Point mutations in a minibinder against a Thalassotalea DUF6746 family protein

The target is a DUF6746 family protein from Thalassotalea.

Target sequence: MNKRTFSILSALLLLASSIQAQEKYNHFASLEAKDTQAALCNLAAFNETLKAITAKEALTPEDMVKVHELTYTLENAVIRLQQDLNTIAEDLESVHLASERLDADTVKSSGQTYLTATELLLNRQSCR

Starting binder sequence: SREDAVERIIISSFANHLYKILRIYRAGGNRLSPEDRREVERMLRRLLRRQRRLLESNGFPREETEEILEAIRIAHEVHMRQLQ

Predicted structure:
């Protein structure tokens, strides 16, 4: 086993042997999106980095590593937004069906939930 | 260097693989159902296929490629035992 292969094996075993080490590494390597605002803010910040890299005339191997790692954060954000859109669609369906049965209380409650969720998508986010 | 980038990608891909397994485990109430274990096996097979292509396309010798893939399998099994 050469020095490179040994280094790889050691890093993999370190990660595999400790949930704490794994969680620390993932925290540095990618960001989770806990809610809609975090997802949108992560897209905004990491899209700027991706845009800068893709604008280069030539991409280096180091650029490819950066893209590889940052796309895990983008993936987390996109997955969270997919879940949020599914929830929004369910709330909208609730409003639609409630209107057909003249259920004003559900139109108001599901409608407010729908409006609150969609406002997060429509409004400029304050990202910190 | 190209080889350093390949190493970094292998390690970060494995870290992400472990992260996905942990998410499944936590979502299942700190356990893996038989269905979850089948999904984890599919995830491992996809990971190994991708890393083989990465190593081969970057000119790693066959013997070194197989050693690295075996290291991934070993580390995966160590992780799975942590979740029992």
């Amino acid at each position: 086993m050469n020095k490179r292969t040994f280094s790889i094996l050691s890093a993999l075993l370190l990660l595999a042997s400790s949930i704490q080490a794994q969680e620390k590494y993932n925290h540095f390597a990618s960001l989770e999106a806990k809610d809609t605002q975090a997802a949108l803010c992560n897209l905004a910040a990491f899209n700027e980095t991706l845009k800068a890299i893709t604008a280069k005339e030539a991409l280096t191997p180091e650029d490819m590593v950066k893209v590889h790692e940052l796309t895990y954060t983008l993936e987390n954000a996109v997955i969270r937004l997919q879940q949020d859109l599914n929830t929004i669609a369910e709330d909208l369906e609730s409003v639609h069906l409630a209107s057909e049965r003249l259920d004003a209380d559900t139109v108001k409650s599901s409608g407010q939930t729908y409006l609150t969720a969609t406002e997060l998508l429509l409004n400029r986010q304050s990202c910190r | 260097s190209r080889e350093d980038a390949v190493e970094r990608i292998i390690i970060s891909s494995f870290a992400n693989h472990l992260y996905k397994i942990l998410r499944i485990y936590r979502a299942g109430g700190n356990r893996l159902s038989p269905e979850d274990r089948r999904e984890v096996e599919r995830m491992l097979r996809r990971l190994l296929r991708r890393q083989r292509r990465l190593l081969e396309s970057n000119g790693f010798p066959r013997e070194e490629t197989e050693e690295i893939l075996e290291a991934i399998r070993i580390a995966h099994e160590v992780h799975m035992r942590q979740l029992q």

Every structure and binding outcome here comes from computation, not from experiment.

1. R8K+L22H: predicted binding is on par with the parent, which for now is the starting design. On binder helix 1, R8 lies against target V65 and forms a salt bridge with target E69, and the shorter lysine keeps only the V65 contact. Binder position 22 just grazes target I19 and Q22 as either leucine or histidine. The salt bridge seems dispensable, or small gains elsewhere offset its loss. Neither mutation is kept.

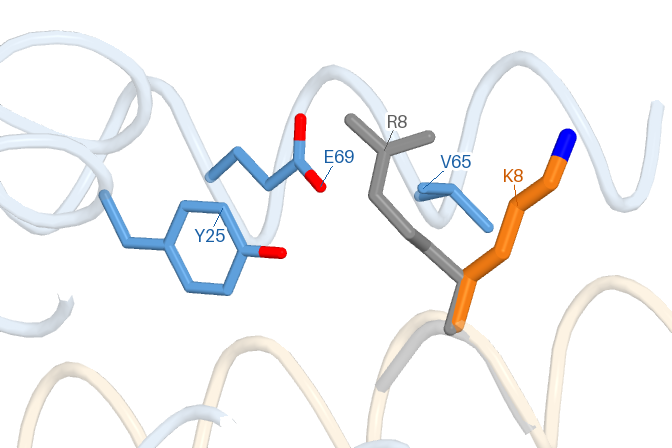
R8K near target Y25, V65 and E69, with the old side chain in gray, the new one in orange and target residues in blue. Each close-up shows one of several predicted models, with close polar atoms joined by dashes; the description keeps to bonds found in a majority of the models.

2. For R8K+L22R+Q82H, predicted binding to the target is steady. Binder K8 again loses the bridge to target E69. The new R22 hydrogen-bonds to target Q22, while binder L18 loses its backbone bond to that residue, and H82 on helix 3 settles against target S17. It looks like an even trade, and the parent stays.

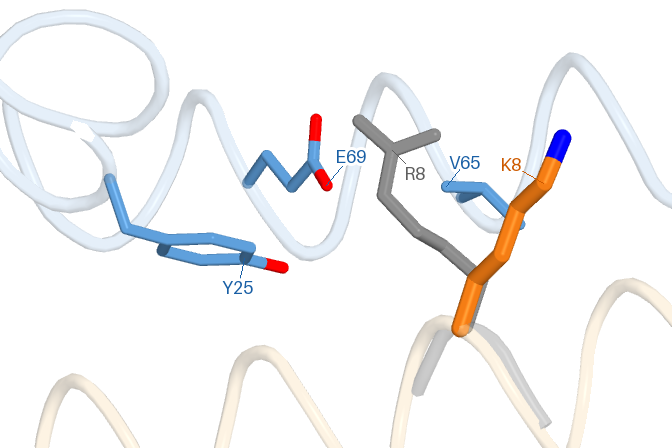
The R8K mutation of this mutant, beside target Y25, V65 and E69.

3. If E64I+A75G is made, the binder is expected to bind about equally well. Both sites are on helix 3. Binder E64 gives up a hydrogen bond to target N2 and a salt bridge to target R4, and the isoleucine leans on target T5 instead. Glycine at binder position 75 loses the alanine's contacts with target L12 and L13. New contacts from helix 1, including binder E7 to target S7, may compensate. Nothing is carried forward.

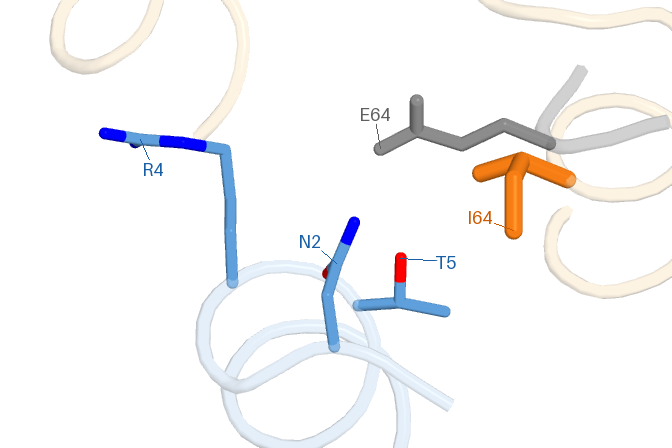
E64I with target N2, R4 and T5.

4. A5V: the binder is predicted to be looser than the parent. This residue sits early in helix 1 and touches target P61 as either alanine or valine. The only loss is some way off, the backbone hydrogen bond from binder L18 to target Q22, so the local contacts don't explain the result. Possibly the branched valine nudges the helix or suits it less well. Alanine stays.

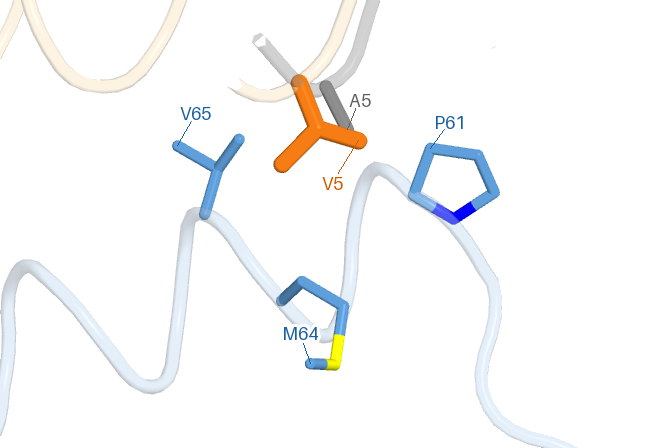
A5V next to target P61, M64 and V65.

5. For E64Q+E67N+V78Y, all on helix 3, predicted binding is lower. Neutral Q64 makes neither of the glutamate's bonds to target N2 and R4, and binder position 67 is marginal before and after. The large Y78 meets target L13, where valine met target A16. Helix 1 gains contacts with target S7 and L15, but binder L18 loses target Q22 and binder Y19 loses target N26. Mutant 3 tolerates losing E64, so the missing charge is probably not the whole explanation. The set is dropped.

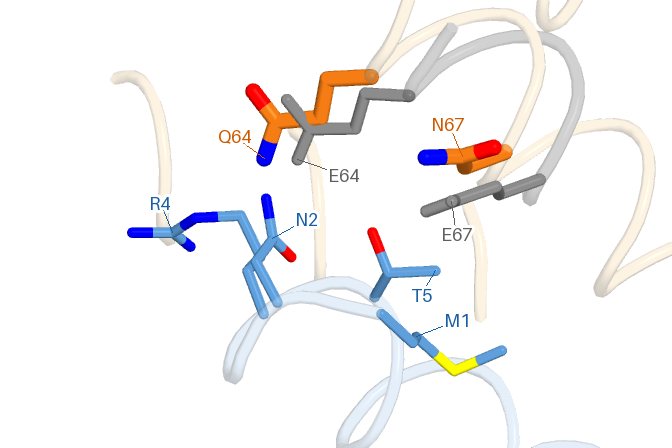
E64Q and E67N with target M1, N2, R4 and T5.

6. With E7A+I68Q+V78L, the binder is expected to bind worse. Binder A7 still touches target I8, Q68 keeps target I8 and adds a hydrogen bond to target T5, and L78 reaches target S17 as well as A16. The visible loss is between binder I72 and target L12. A polar glutamine may be a poor substitute for isoleucine on this greasy stretch, but the contacts give no clear cause. The starting design remains the parent.

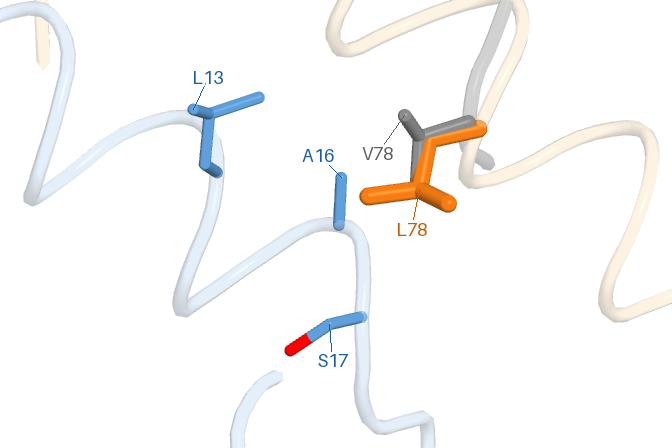
V78L alongside target L13, A16 and S17.

7. I9M+N16E+L18N: predicted binding is tighter than the parent's. All three sit on helix 1. The longer, flexible M9 keeps target V65 and H68 and also reaches target M64. Binder E16 stays against target Y72 and adds a hydrogen bond to target S30. Binder N18 gives up the leucine's contacts with target L15 and A16 and bonds to target Q22 through its side chain. Elsewhere, binder E3 gains a salt bridge to target R4, while binder S12 and Y19 lose their hydrogen bonds to target H68 and E32, respectively. The credit belongs to the set, which becomes the parent.

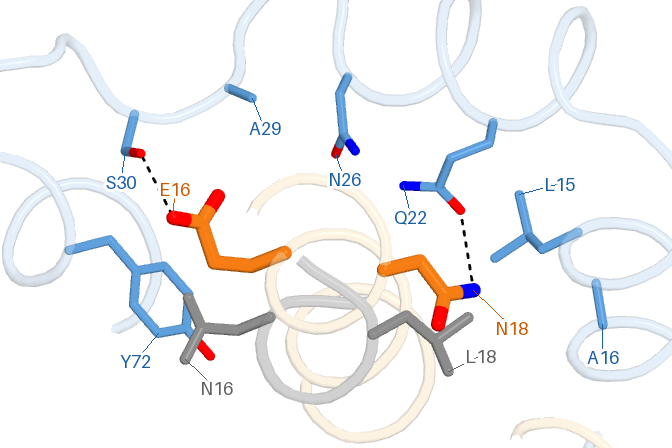
L18N and N16E among target L15, A16, Q22, S30 and Y72.

8. For I11T+L22Y+R50Q, computed binding is lower. The smaller, more polar T11 hardly reaches target A11, which the isoleucine covered. Binder Y22 rests on target Q22 instead of target I19 and E23. On helix 2, Q50 cannot keep the arginine's salt bridge to target E75, and binder K20 also loses its hydrogen bond to target N76. Lost packing and lost charge pairing are both plausible causes. The parent is unchanged.

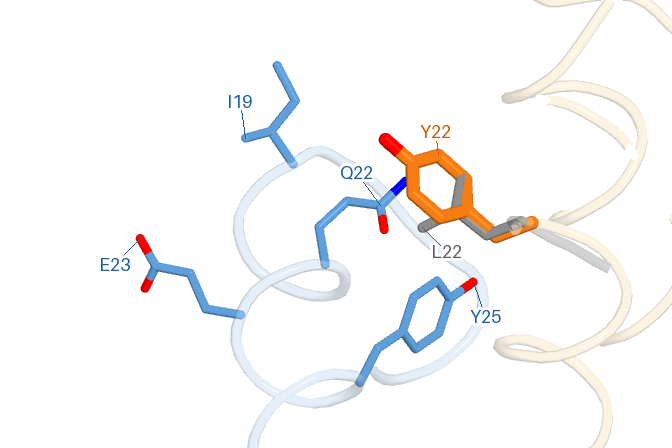
L22Y with target I19, Q22, E23 and Y25.

9. If M9I+N18L is made, the binder is expected to bind worse. This undoes mutant 7 except for E16. Binder I9 loses target M64, and L18 regains target L15 and A16 at the cost of the hydrogen bond to target Q22. Some original bonds return, but binder K20 and R50 let go of target N76 and E75. So N16E alone does not appear to deliver the earlier gain, and M9, N18 or both contribute. Both stay in the parent.

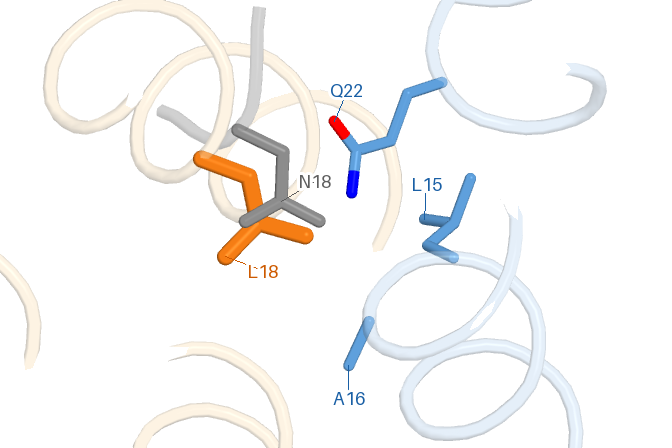
N18L beside target L15, A16 and Q22.

10. A75F: the binder is modelled as tighter than the parent. In the parent, this helix 3 alanine touches only target L12, whereas the phenylalanine spans target L9, L12 and L13. These leucines lie together on one face of a target helix, and burying them under an aromatic ring is the likely benefit. The gain comes despite lost hydrogen bonds to target H68 and Q22. As a single mutation, A75F earns the credit, and it is carried forward.

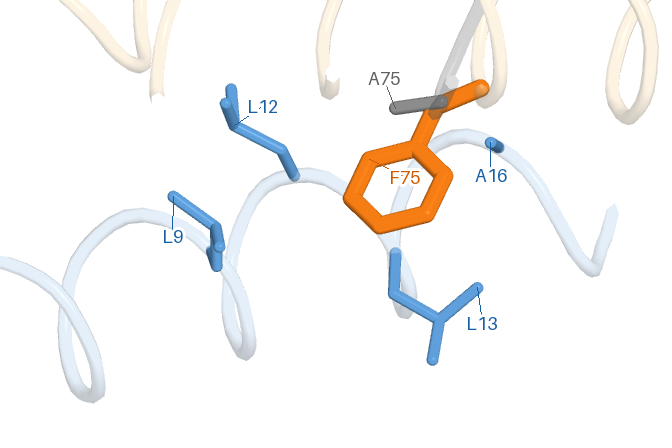
A75F with target L9, L12, L13 and A16.

11. For M9I+S12A+E16N, predicted binding is lower. Binder I9 again falls short of target M64. N16 keeps target Y72 but loses the glutamate's hydrogen bonds to the side chain and backbone of target S30. Binder position 12 makes only glancing contact as either serine or alanine. Binder N18 is still present and even regains its bond to target Q22, which suggests that M9, E16 or both matter in their own right, although S12A cannot be excluded. The set is discarded.

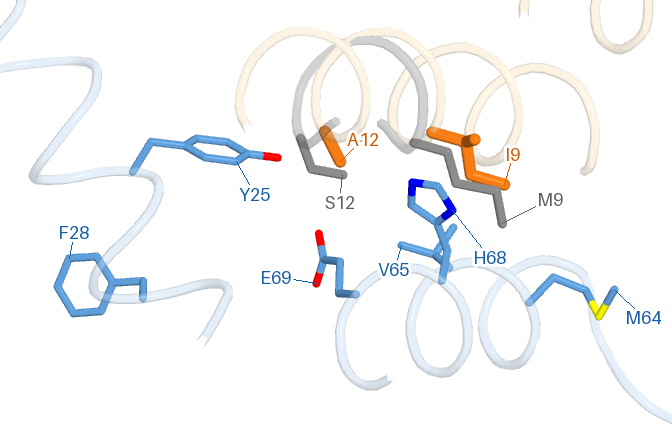
M9I and S12A near target Y25, M64, V65, H68 and E69.

12. With I11R+R26L+E67V, the binder is expected to bind far worse. Binder R11 touches the same target residues as the isoleucine, A11 and Y25, but brings a charge into a largely nonpolar spot. Further along helix 1, L26 loses the salt bridge to target E23, and on helix 3, V67 mostly slips off target T5. Burying the arginine without a partner is a reasonable suspect, though this mutant cannot separate the three changes. None is kept.

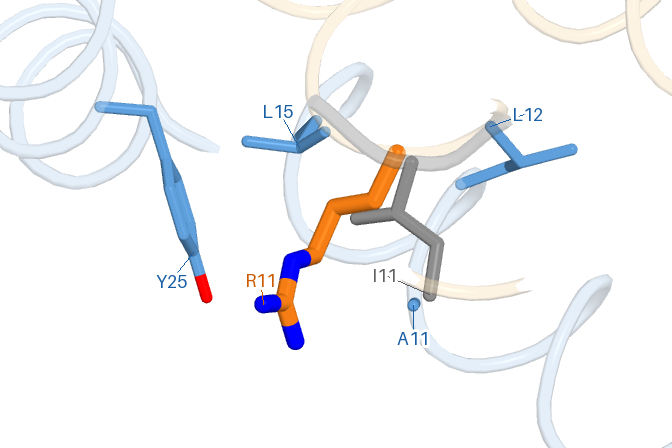
I11R among target A11, L12, L15 and Y25.

13. S13D+R26Q: predicted binding is tighter than the parent's. Binder S13 bonds only to target Y72, while D13 hydrogen-bonds to both target H68 and Y72, sits against the histidine and adds a backbone bond to the tyrosine. A carboxylate is a good acceptor for these side chains. Neighbouring binder S12 now bonds to target E69 and Y72 too. Binder Q26 gives up the salt bridge to target E23, so the new network is the likelier source of the gain, and losing that bridge probably does not explain mutant 12 by itself. Both mutations enter the parent.

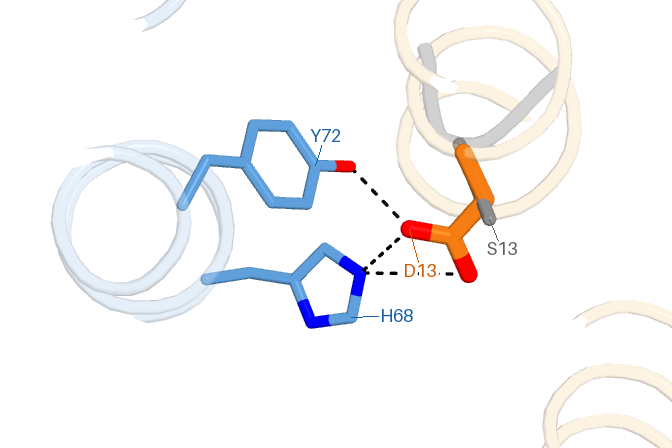
S13D with target H68 and Y72.

14. For S1F+E16N+H79T, modelled binding is far lower. Binder position 1 only skims target P61 and E62 in either form. N16 keeps the hydrogen bonds to target S30 this time but loses contact with target Y72, and binder S12 and the D13 backbone lose their bonds to that tyrosine. The shorter T79 largely withdraws from target A16. In both mutants that restore it, asparagine covers only part of what E16 does, though the size of this drop may also owe something to the other mutations. The parent stands.

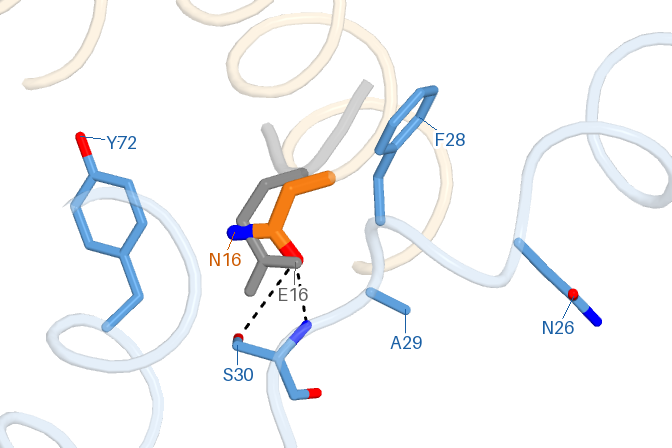
E16N near target N26, F28, A29, S30 and Y72.

15. If E7I is made, the binder is expected to bind equally well. On helix 1, the isoleucine keeps the glutamate's contact with target I8 and adds one with target R4. Since a charged and a nonpolar side chain fare alike, this position seems fairly permissive. E7 is retained.

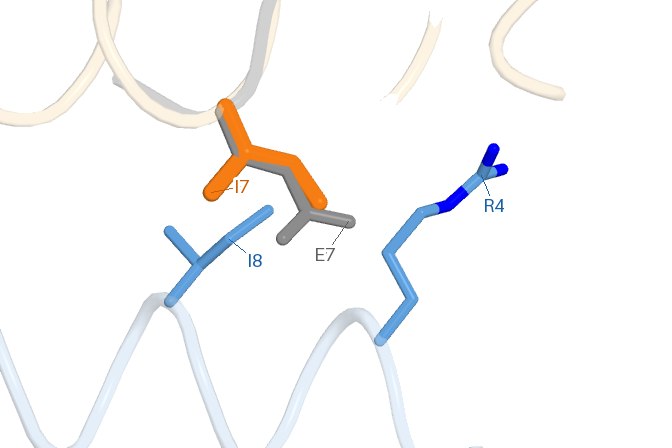
E7I beside target R4 and I8.

16. M9P+E64G: the binder is predicted to be far looser than the parent. The mutant cannot be placed reliably on the target, so there are no new contacts to interpret. In the parent, M9 lies against target M64, V65 and H68, and E64 bonds to target R4 and T5. Proline lacks the backbone NH that a helix needs, and glycine makes a helix more flexible, so the pair may damage binder helices 1 and 3 as well as removing those side chains. Both are rejected.

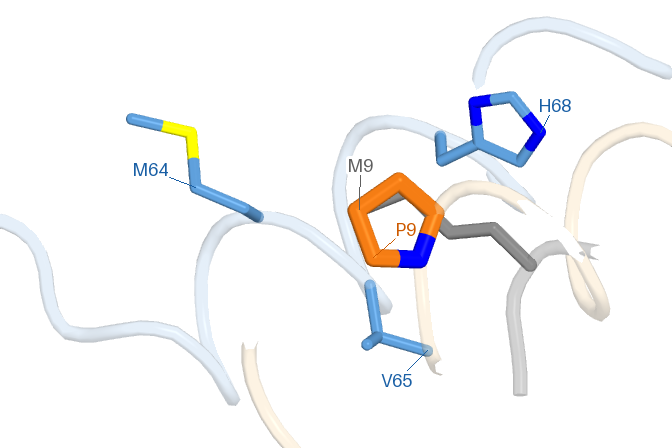
M9P, with the mutant laid onto the parent's pose, near target M64, V65 and H68.

17. For F75A, predicted binding is lower. The binder's phenylalanine now covers target L9, L12, L13 and A16, and alanine keeps only L12. This reverses mutant 10 in a newer background and points the same way: the leucine patch appears to reward a large hydrophobic side chain. That also fits the neutral result with glycine in mutant 3, where the alanine had little coverage to lose. F75 stays.

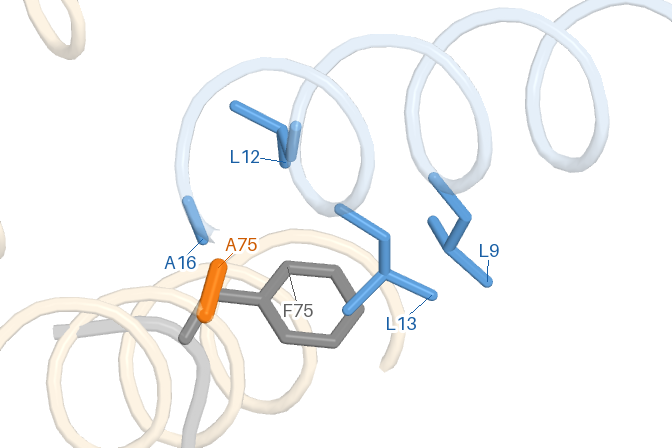
F75A with target L9, L12, L13 and A16.

18. With M9T+A15W, the binder is expected to bind far worse. Binder T9 retains target H68 but loses target M64 and V65. The small A15 sat against target Y25, whereas W15 spreads over target L15, Q22, N26 and A29. Meanwhile the side chain of binder D13 loses its bond to target Y72, and binder Y19 leaves target A29. The tryptophan may push helix 1 out of position despite its added contacts, or the loss of methionine may dominate. Neither mutation is adopted.

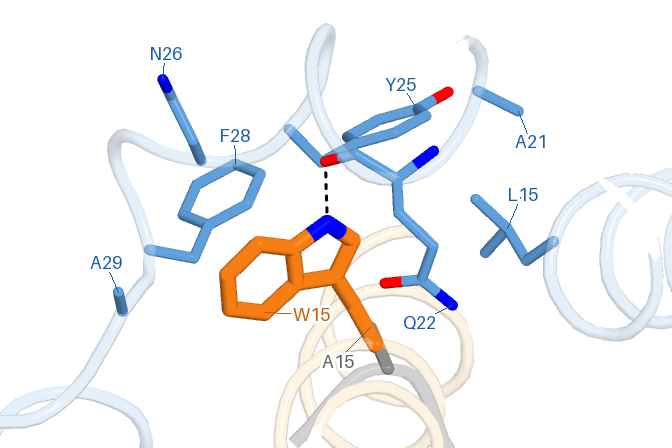
A15W among target L15, Q22, Y25, N26 and A29.

The best design overall is mutant 13, which carries I9M+S13D+N16E+L18N+R26Q+A75F relative to the start. It is predicted to bind far better than the starting design, and its interface is modelled with confidence.

Final binder sequence: SREDAVERMIISDFAEHNYKILRIYQAGGNRLSPEDRREVERMLRRLLRRQRRLLESNGFPREETEEILEAIRIFHEVHMRQLQ

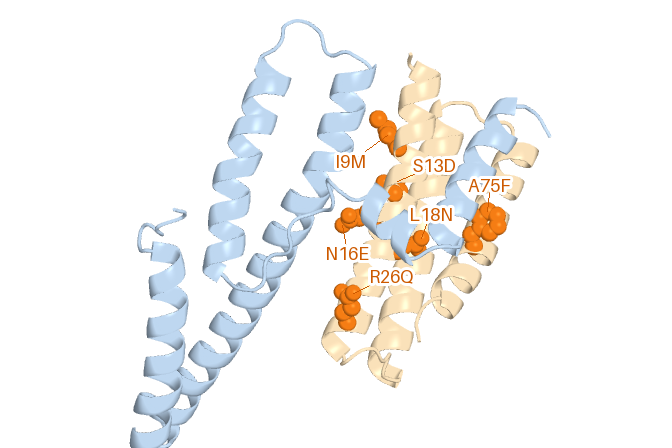
The whole final complex, with the target in pale blue, the binder in pale orange and the side chains that differ from the start as orange spheres.

The predictions favor a binder that covers the target's hydrophobic patches with side chains long enough to reach across them. The clearest case is phenylalanine at binder position 75, over target L9, L12, L13 and A16, which is tested alone in both directions. Methionine at binder position 9 appears to suit target M64, V65 and H68: every mutant that replaces it fares worse, though always with other mutations present. Binder I11, F14 and I68 supply further nonpolar contact.

On the polar side, the predictions favor aspartate at binder position 13 for target H68 and Y72, glutamate at 16 to span target S30 and Y72, and asparagine at 18 for target Q22. Support for each comes from combined mutations. Binder R46 and R50 pair with target E75 in the final model, while binder positions 7 and 8 tolerate some change, and the salt bridge from position 26 seems expendable.

As for what to avoid, the predictions go against valine in place of the small alanine at binder position 5. With less certainty, since these changes come in sets, they also disfavor a bulky residue at 15, a charged or polar one at 11, a short threonine at 79, and proline at 9 combined with glycine at 64.